# An antibody Fv against a DUF2384 domain-containing protein

The starting design was an antibody Fv seated against several helices and a connecting loop of a DUF2384 domain-containing protein from the Alteromonas/Salinimonas group.

Target: MGRQSVDRQMVVARAYRSAYKDFGLTDAKAAAILGETHTRFTLSQGFSLSSKEHEIQVLFIHLYQSLYAILGGDKAAMKHWFSTSNKHLRGIPMQLVTRITGLAEINAYLDAMRAKV

Starting design: VH: QITLKESGPTLVKPTQTLTLTCTVSGFSPTDNEDHWIRQPPGKALEWLGVIASNGKKGYNAAFMSRLTITKDNSKNQVVLTMNNMDPVDTATYYCARTTDDTINPAYWGQGTLVTVSS VL: DIQMTQSPSSLSASVGDRVTITCKASQDDINLLAWYQQKPGKAPKLLIYDADTRATGVPDRFSGSGYGTDFTFTISSLQPEDIATYFCQQVVGGLYTFGQGTKLEIK

Predicted complex (target, then binder):
């Protein structure tokens, strides 16, 4: 009898895939978000918990969860928001996430929106 | 329409090196990933490896020590080199290319049977 | 070790029947499971990817479902042209692994 285990790296990779699919990203774009050397076939691997790829996946998942909370789980509205120019971010979120600084800016913006009363 | 064609020798002697060329023609995605897969007669498909347009590679560990995949984007050619061939390597060899929306090989060549025999 | 257990290994059915083939991976993954059809002397044809998404041009009688380690491929109403061997295929950690196949025949 073999032992089944859920690798924490693979749990994050699965959540990343679910999030970017809901946003309508292609596998190629999702790979590029992790870095210019990544391609579609590299997405199937989990990344070391200490890697920048893992950190980017976690930040992207946080963005998704924040937007989910703000928009009440309306996936069509989330997809629209992600692909539409945002005046406060000075760009399209889908394009901004290809840079770590853009991903961080979006998260800071969404965190501030969630904190409003 | 995208087409793929495998070319190279159909008979190789044991210990020799196999070189197969896959020529891709027609319209294809800008960000391509090309695979080599083989099928021994009457057996399951065996994945050998993949190469992306940026040169990033992935190999099946079972073949890694004798396998090289290279790609010439300007000629739309993908080359498989496999050292130290053995009769158990007798198989139909396929090249295949992904679509934009999946990592799974979607466009396949017709395949070429390579027989390894003394 | 990632191994795929595909069931049944062969199957006979009549035209119009619902056909179900299962694939079980030894390890949970991110649902990069695909189904292929291969007719004698031909290259495989991609039917389903991401467990449940039909490839372009694939008839809607072909479907897939599943999560984790348990995956199912279904032909809702078998046609004479569906005689083939069907393979599941999984990608885990960059390794592409094919099932051994299910040979489907018409009674």
């Amino acid at each position: 009898m073999g032992r089944q285990s859920v690798d924490r790296q693979m749990v994050v990779a699965r959540a990343y895939r679910s999030a970017y699919k809901d946003f309508g990203l292609t596998d190629a774009k999702a790979a590029a978000i992790l870095g210019e050397t990544h391609t579609r076939f590299t997405l199937s691997q989990g990344f070391s918990l200490s890697s920048k790829e893992h950190e980017i996946q976690v930040l992207f998942i946080h963005l998704y969860q924040s937007l989910y909370a703000i928009l009440g789980g309306d996936k069509a509205a989330m997809k629209h928001w992600f692909s539409t120019s945002n005046k406060h971010l000075r760009g399209i979120p889908m394009q901004l996430v290809t840079r770590i600084t853009g991903l961080a800016e979006i998260n800071a913006y969404l965190d501030a929106m969630r904190a409003k009363v | 329409q995208i087409t793929l064609k495998e070319s190279g020798p159909t008979l190789v002697k044991p210990t020799q090196t196999l070189t197969l060329t896959c020529t891709v023609s027609g319209f294809s995605p800008t960000d391509n990933e090309d695979h080599w897969i083989r099928q021994p007669p009457g057996k399951a498909l065996e994945w050998l490896g993949v190469i992306a347009s940026n040169g990033k590679k992935g190999y099946n560990a079972a073949f890694m020590s004798r396998l090289t995949i290279t790609k010439d984007n300007s000629k739309n050619q993908v080359v498989l080199t496999m050292n130290n061939m053995d009769p158990v390597d007798t198989a139909t060899y396929y090249c295949a290319r992904t679509t934009d929306d999946t990592i799974n090989p979607a466009y396949w060549g017709q395949g070429t049977l390579v027989t390894v025999s003394s | 070790d990632i191994q795929m257990t595909q069931s049944p290994s062969s199957l006979s059915a009549s035209v119009g029947d619902r056909v179900t083939i299962t694939c079980k991976a030894s390890q949970d993954d991110i649902n990069l499971l695909a189904w292929y059809q291969q007719k004698p002397g031909k290259a495989p044809k991609l039917l389903i990817y991401d467990a449940d998404t039909r490839a372009t041009g694939v008839p809607d009688r072909f479907s897939g479902s599943g999560y984790g380690t348990d995956f199912t491929f279904t032909i809702s109403s078998l046609q004479p042209e569906d005689i083939a061997t069907y393979f599941c295929q999984q990608v885990v950690g960059g390794l592409y692994t094919f099932g051994q196949g299910t040979k489907l025949e018409i009674k």

All structures and binding effects here were inferred by computation, not observed. Numbering is sequential along each chain. Binder residues are marked VH or VL, and unmarked residues are the target's.

VH gathered around T39, R40 and F41, with VH E33 hydrogen-bonding to the backbone there. VL covered S44 and the helical face from M10 to R17, forming salt bridges to R14 and R17. Each mutant was compared with the reference, the best design up to that point.

## 1. VL L32Y

VL L32, in CDR-L1, rested against R17 and S44. The predicted consequence of tyrosine for complex formation was a gain, and this mutant became the reference. The ring kept the same partners and may have filled the space beside them better. Contacts also shifted in CDR-H2, where VH N54 gained a hydrogen bond to the T37 backbone.

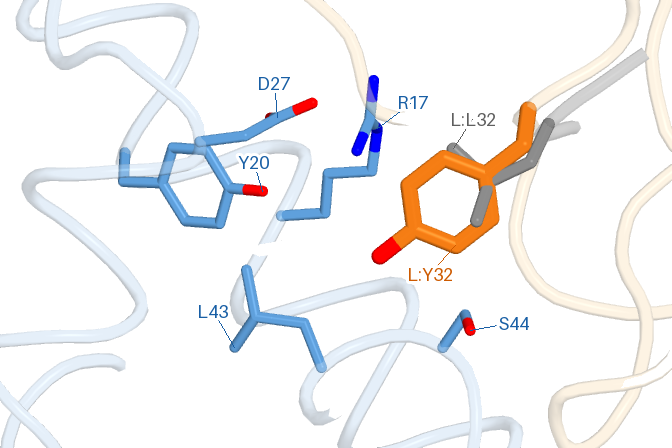
VL L32Y near R17, L43 and S44, with the old side chain gray, the new one orange and target residues blue. Here and below, any dashes link polar atoms that lie close in one sampled model; the text follows the consensus of the predictions, so the two can differ.

## 2. VL D28Y

VL D28 formed a salt bridge with R14. The binder bearing tyrosine was predicted to stick about as well as the reference, which was retained. Tyrosine hydrogen-bonded to R14 and lay against it, plausibly compensating for the lost charge pair.

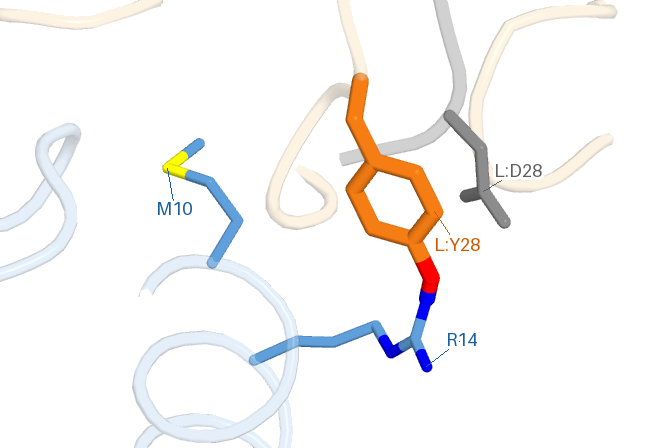
VL D28Y beside M10 and R14.

## 3. VH N54L, VH N104L and VL D29W

VH N54 hydrogen-bonded to the T37 backbone, the VL D29 backbone bonded to R14, and VH N104 had no lasting target contact. This mutant was expected to bind more tightly and became the reference. VH L54 now lay against H38 and VL W29 against M10, while VH L104 still lacked a steady partner. Burial of nonpolar surface may have helped, but no edit could be credited individually.

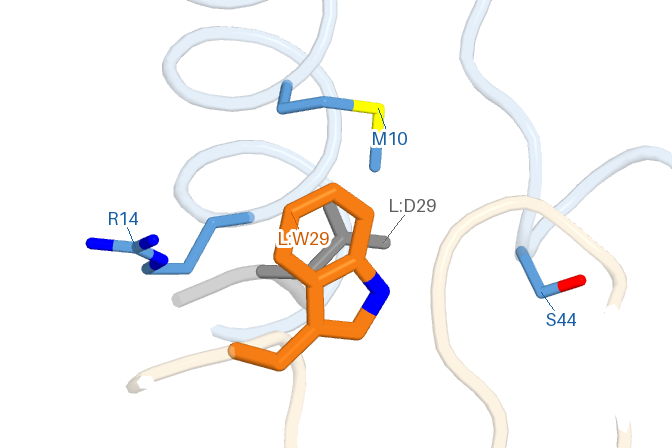
VL D29W with M10, R14 and S44.

## 4. VH D31S, VH E33D and VL Y32L

VH D31 hydrogen-bonded to H38 and R40, VH E33 held the backbone of R40 and F41, and VL Y32 touched R17 and S44. The computed effect on complex formation was a large loss. No reliable binding arrangement emerged, so new contacts could not be assigned. Shortening VH E33 may have strained its hydrogen bonds, and the VL edit undid an earlier gain.

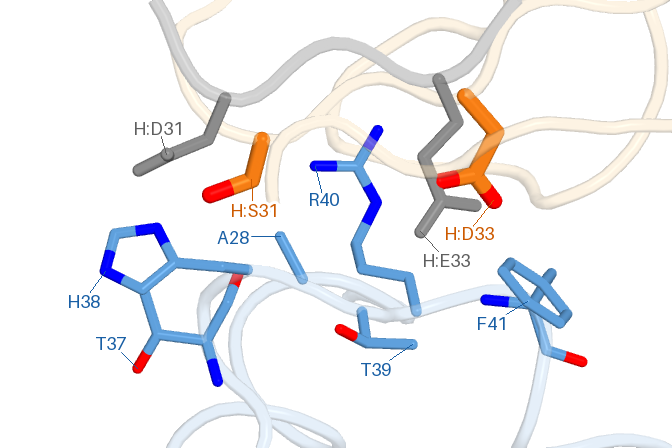
VH E33D and VH D31S, overlaid on the reference pose near H38, T39, R40 and F41.

## 5. VH E33W, VH D101N and VH I103Q

VH E33 gripped R40 and F41. In CDR-H3, VH D101 and VH I103 bonded to D27 through their backbones, and the isoleucine also touched R40 and F41. The mutant was predicted to stick far worse than the reference and could not be placed dependably. Tryptophan could not replace glutamate as a hydrogen-bond acceptor, and glutamine made a nonpolar contact polar; either might have contributed.

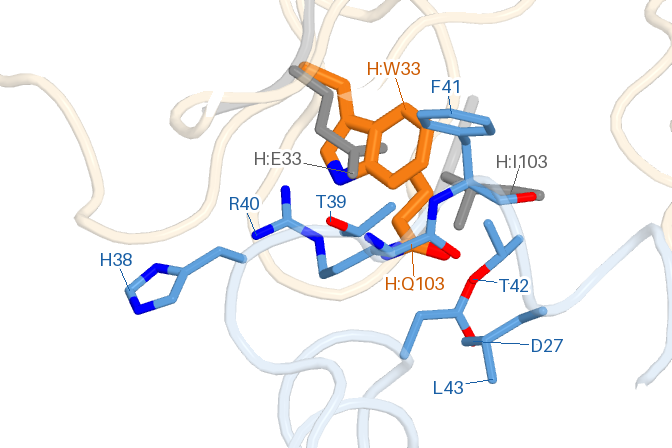
VH I103Q and VH E33W, overlaid on the reference pose near D27, R40 and F41.

## 6. VH K57I, VL N31D and VL Y96L

VH K57 and VL Y96 only grazed F41, while the VL N31 backbone bonded to R17. This mutant was expected to bind less tightly than the reference. VL D31 kept that bond and added one to S44, but VL L96 lost touch with F41, and VL I30 left M10 and A13. The lost packing may have outweighed the new polar contacts.

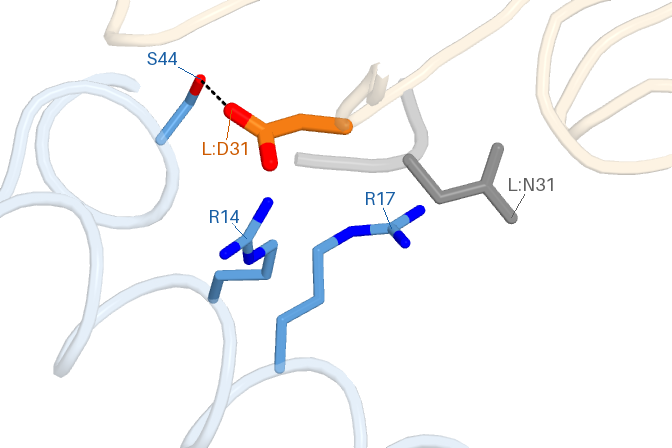
VL N31D with R14, R17 and S44.

## 7. VL W29D and VL I30Q

VL W29 leaned on M10, and VL I30 lay across M10, A13, R14 and R17. The modelled result was a gain in complex formation, making this the new reference. The restored VL D29 merely brushed R14, while VL Q30 touched M10 and bonded to R17 through its backbone. A more polar loop may have suited this arginine-bearing helix, although the edits were not tested separately.

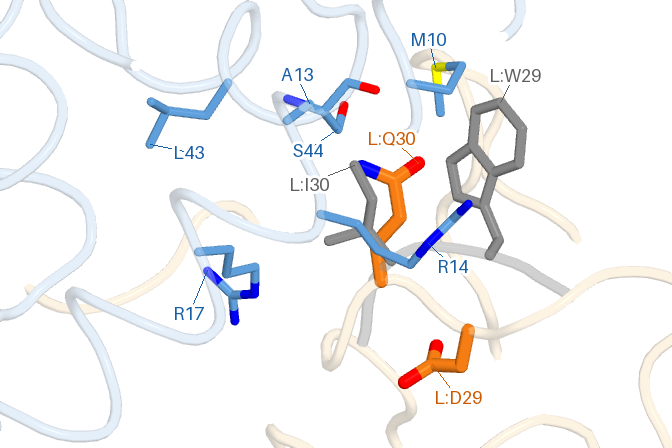
VL I30Q and VL W29D facing M10, A13, R14 and R17.

## 8. VH D31F, VH D100R and VL V92T

The VH D31 backbone bonded to R40. VH D100 skimmed A28 and R40, as VL V92 did M10 and S44. The binder bearing these edits was predicted to stick far worse than the reference. VH F31 lost the R40 bond, VH R100 stayed marginal, VL T92 had no regular partner, and CDR-H2 released H38. Removing acids and adding positive charge near R40 was probably unfavorable.

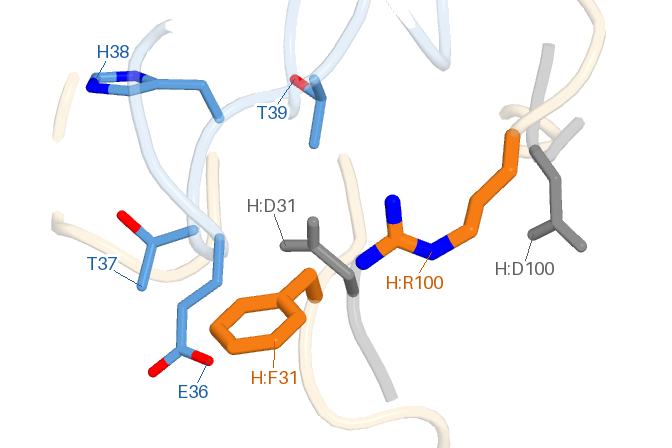
VH D31F and VH D100R with E36, T37, H38 and T39, the reference binder overlaid on the new pose.

## 9. VL N31S

VL N31 hydrogen-bonded to R17 through its backbone. The serine mutant was expected to bind about as well as the reference and was not carried forward. Serine preserved the bond and rested against R17, consistent with a position that worked mainly through its main chain.

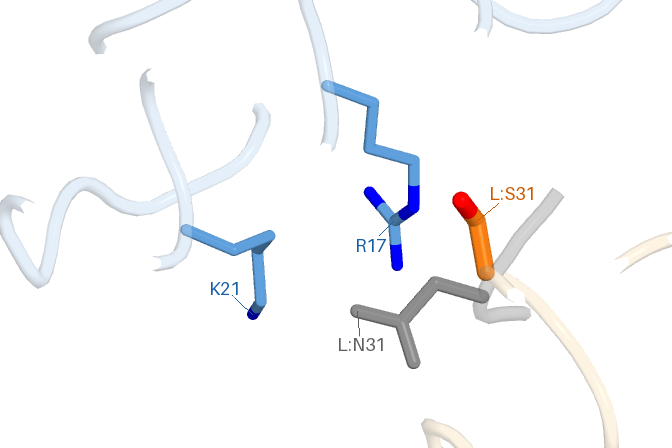
VL N31S beside R17 and K21.

## 10. VL Q30F

VL Q30 touched M10 and made a backbone hydrogen bond to R17. For complex formation, phenylalanine brought a predicted loss. The ring settled against R14 and both earlier contacts disappeared, suggesting that its rigid bulk fitted this stretch of helix less well.

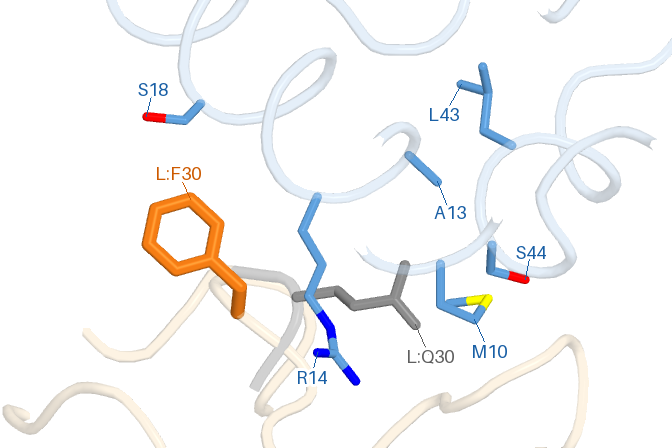
VL Q30F near M10, A13 and R14.

## 11. VH V50W

VH V50 sat against F41. With tryptophan there, the binder was predicted to stick far worse than the reference. The indole still touched F41, but VH D31 and VH E33 lost their backbone-mediated bonds with R40. The larger residue probably displaced this segment, and a new salt bridge from VH E33 to R40 did not compensate.

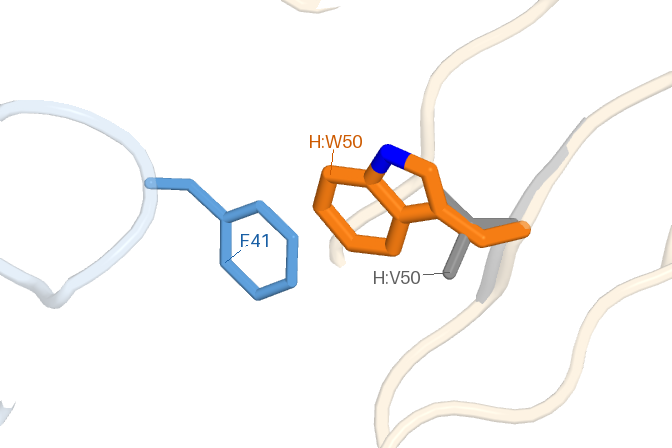
VH V50W beside F41, with the reference binder overlaid on the new pose.

## 12. VH D101I and VL D50I

VH D101 paired backbone to backbone with D27, and VL D50 formed salt bridges with R17 and K21. This mutant was expected to bind far less tightly than the reference, and its position on the target was uncertain. Removing the acid beside R17 and K21 was a plausible cause, though the VH edit might also have reshaped CDR-H3.

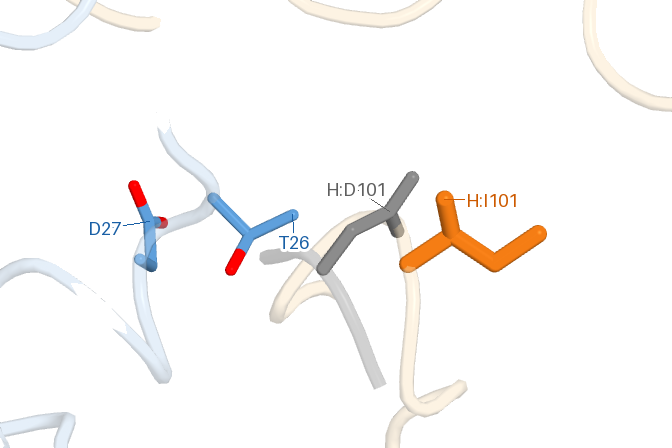
VH D101I, overlaid on the reference pose near T26 and D27.

## 13. VH E33D, VH K56R and VL Y32F

VH E33 held the R40 and F41 backbone, VH K56 lay along T39, F41 and T42, and VL Y32 met R17 and S44. The computed consequence was a large loss in complex formation. VH D33 bonded to T39 and F41 but no longer reached R40. VH R56 bonded to T37 and H38, VL F32 added L43, and VH S53 and VH L54 released H38. Even these conservative edits apparently upset the fit around the target loop.

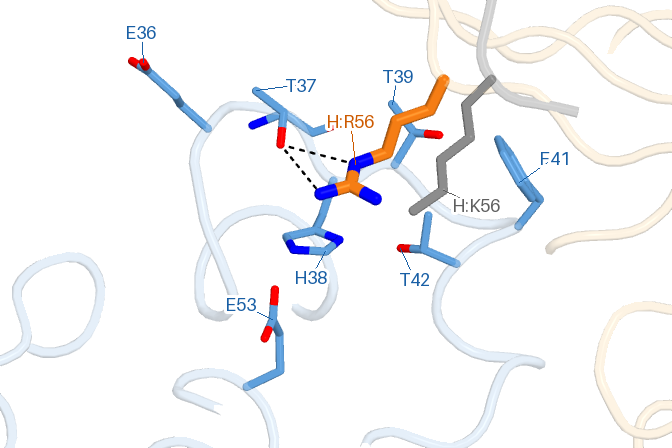
VH K56R near T37, H38, T39 and F41.

## 14. VH T99D, VL V91H and VL G94H

The backbones of VH T99 and VL G94 bonded to R40 and S44, respectively, and VL V91 lightly touched S44. The mutant was predicted to stick far worse than the reference, with no trustworthy pose to inspect. The histidines may have crowded the close approach of CDR-L3 to S44.

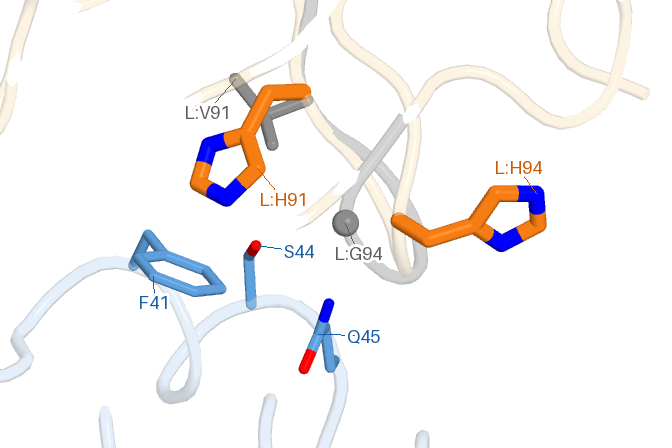
VL G94H and VL V91H, overlaid on the reference pose near F41, S44 and Q45.

## 15. VH A52L, VH S53Y and VL G93Y

VH A52 touched T39 and F41, VH S53 bonded to the H38 backbone, and VL G93 to the S44 backbone. This mutant was expected to bind far less tightly than the reference. VH L52 kept its partners, and VL Y93 kept its bond while reaching M10. However, VH Y53 lost the H38 bond, and neighboring packing on H38, T39 and F41 loosened, suggesting too much bulk in CDR-H2.

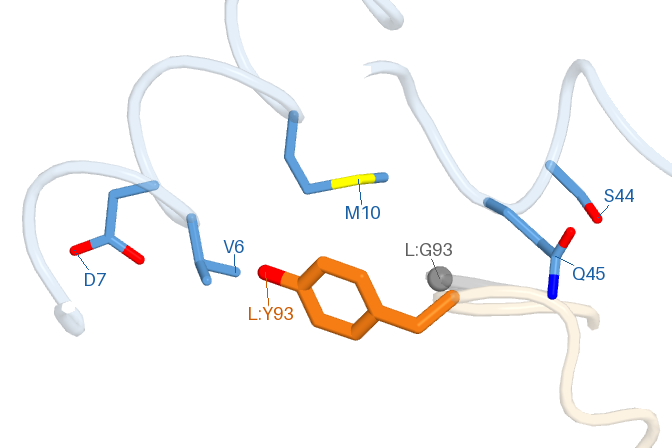
VL G93Y near M10, S44 and Q45.

## The final design and the target's preferences

The best design was mutant 7: VH: QITLKESGPTLVKPTQTLTLTCTVSGFSPTDNEDHWIRQPPGKALEWLGVIASLGKKGYNAAFMSRLTITKDNSKNQVVLTMNNMDPVDTATYYCARTTDDTILPAYWGQGTLVTVSS VL: DIQMTQSPSSLSASVGDRVTITCKASQDDQNYLAWYQQKPGKAPKLLIYDADTRATGVPDRFSGSGYGTDFTFTISSLQPEDIATYFCQQVVGGLYTFGQGTKLEIK

It carried VH N54L, VH N104L, VL I30Q and VL L32Y. It was predicted to bind far better than the start, with a confidently modelled interface.

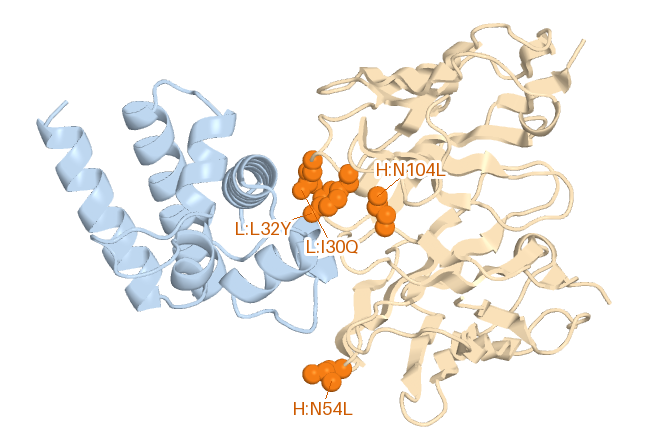
The final complex, with the target pale blue, the binder pale orange and side chains that differ from the start as orange spheres.

On the VH side, the predictions favored a close fit around H38 through F41: glutamate at VH 33 to reach the backbone, a compact nonpolar residue at VH 50, and small residues at VH 52 and 53. Leucine at VH 54 and isoleucine at VH 103 supplied packing. Of these positions, only VH 50 was tested alone.

On the VL side, they favored tyrosine over leucine at VL 32 and glutamine over phenylalanine at VL 30. Combined edits also suggested keeping an acid at VL 50 for R17 and K21, and a compact CDR-L3 against S44. VL 28 tolerated tyrosine and VL 31 serine. The changes to avoid were added bulk beside F41 and, less certainly, positive charge near R40 or substitutions that disturbed the backbone hydrogen bonds.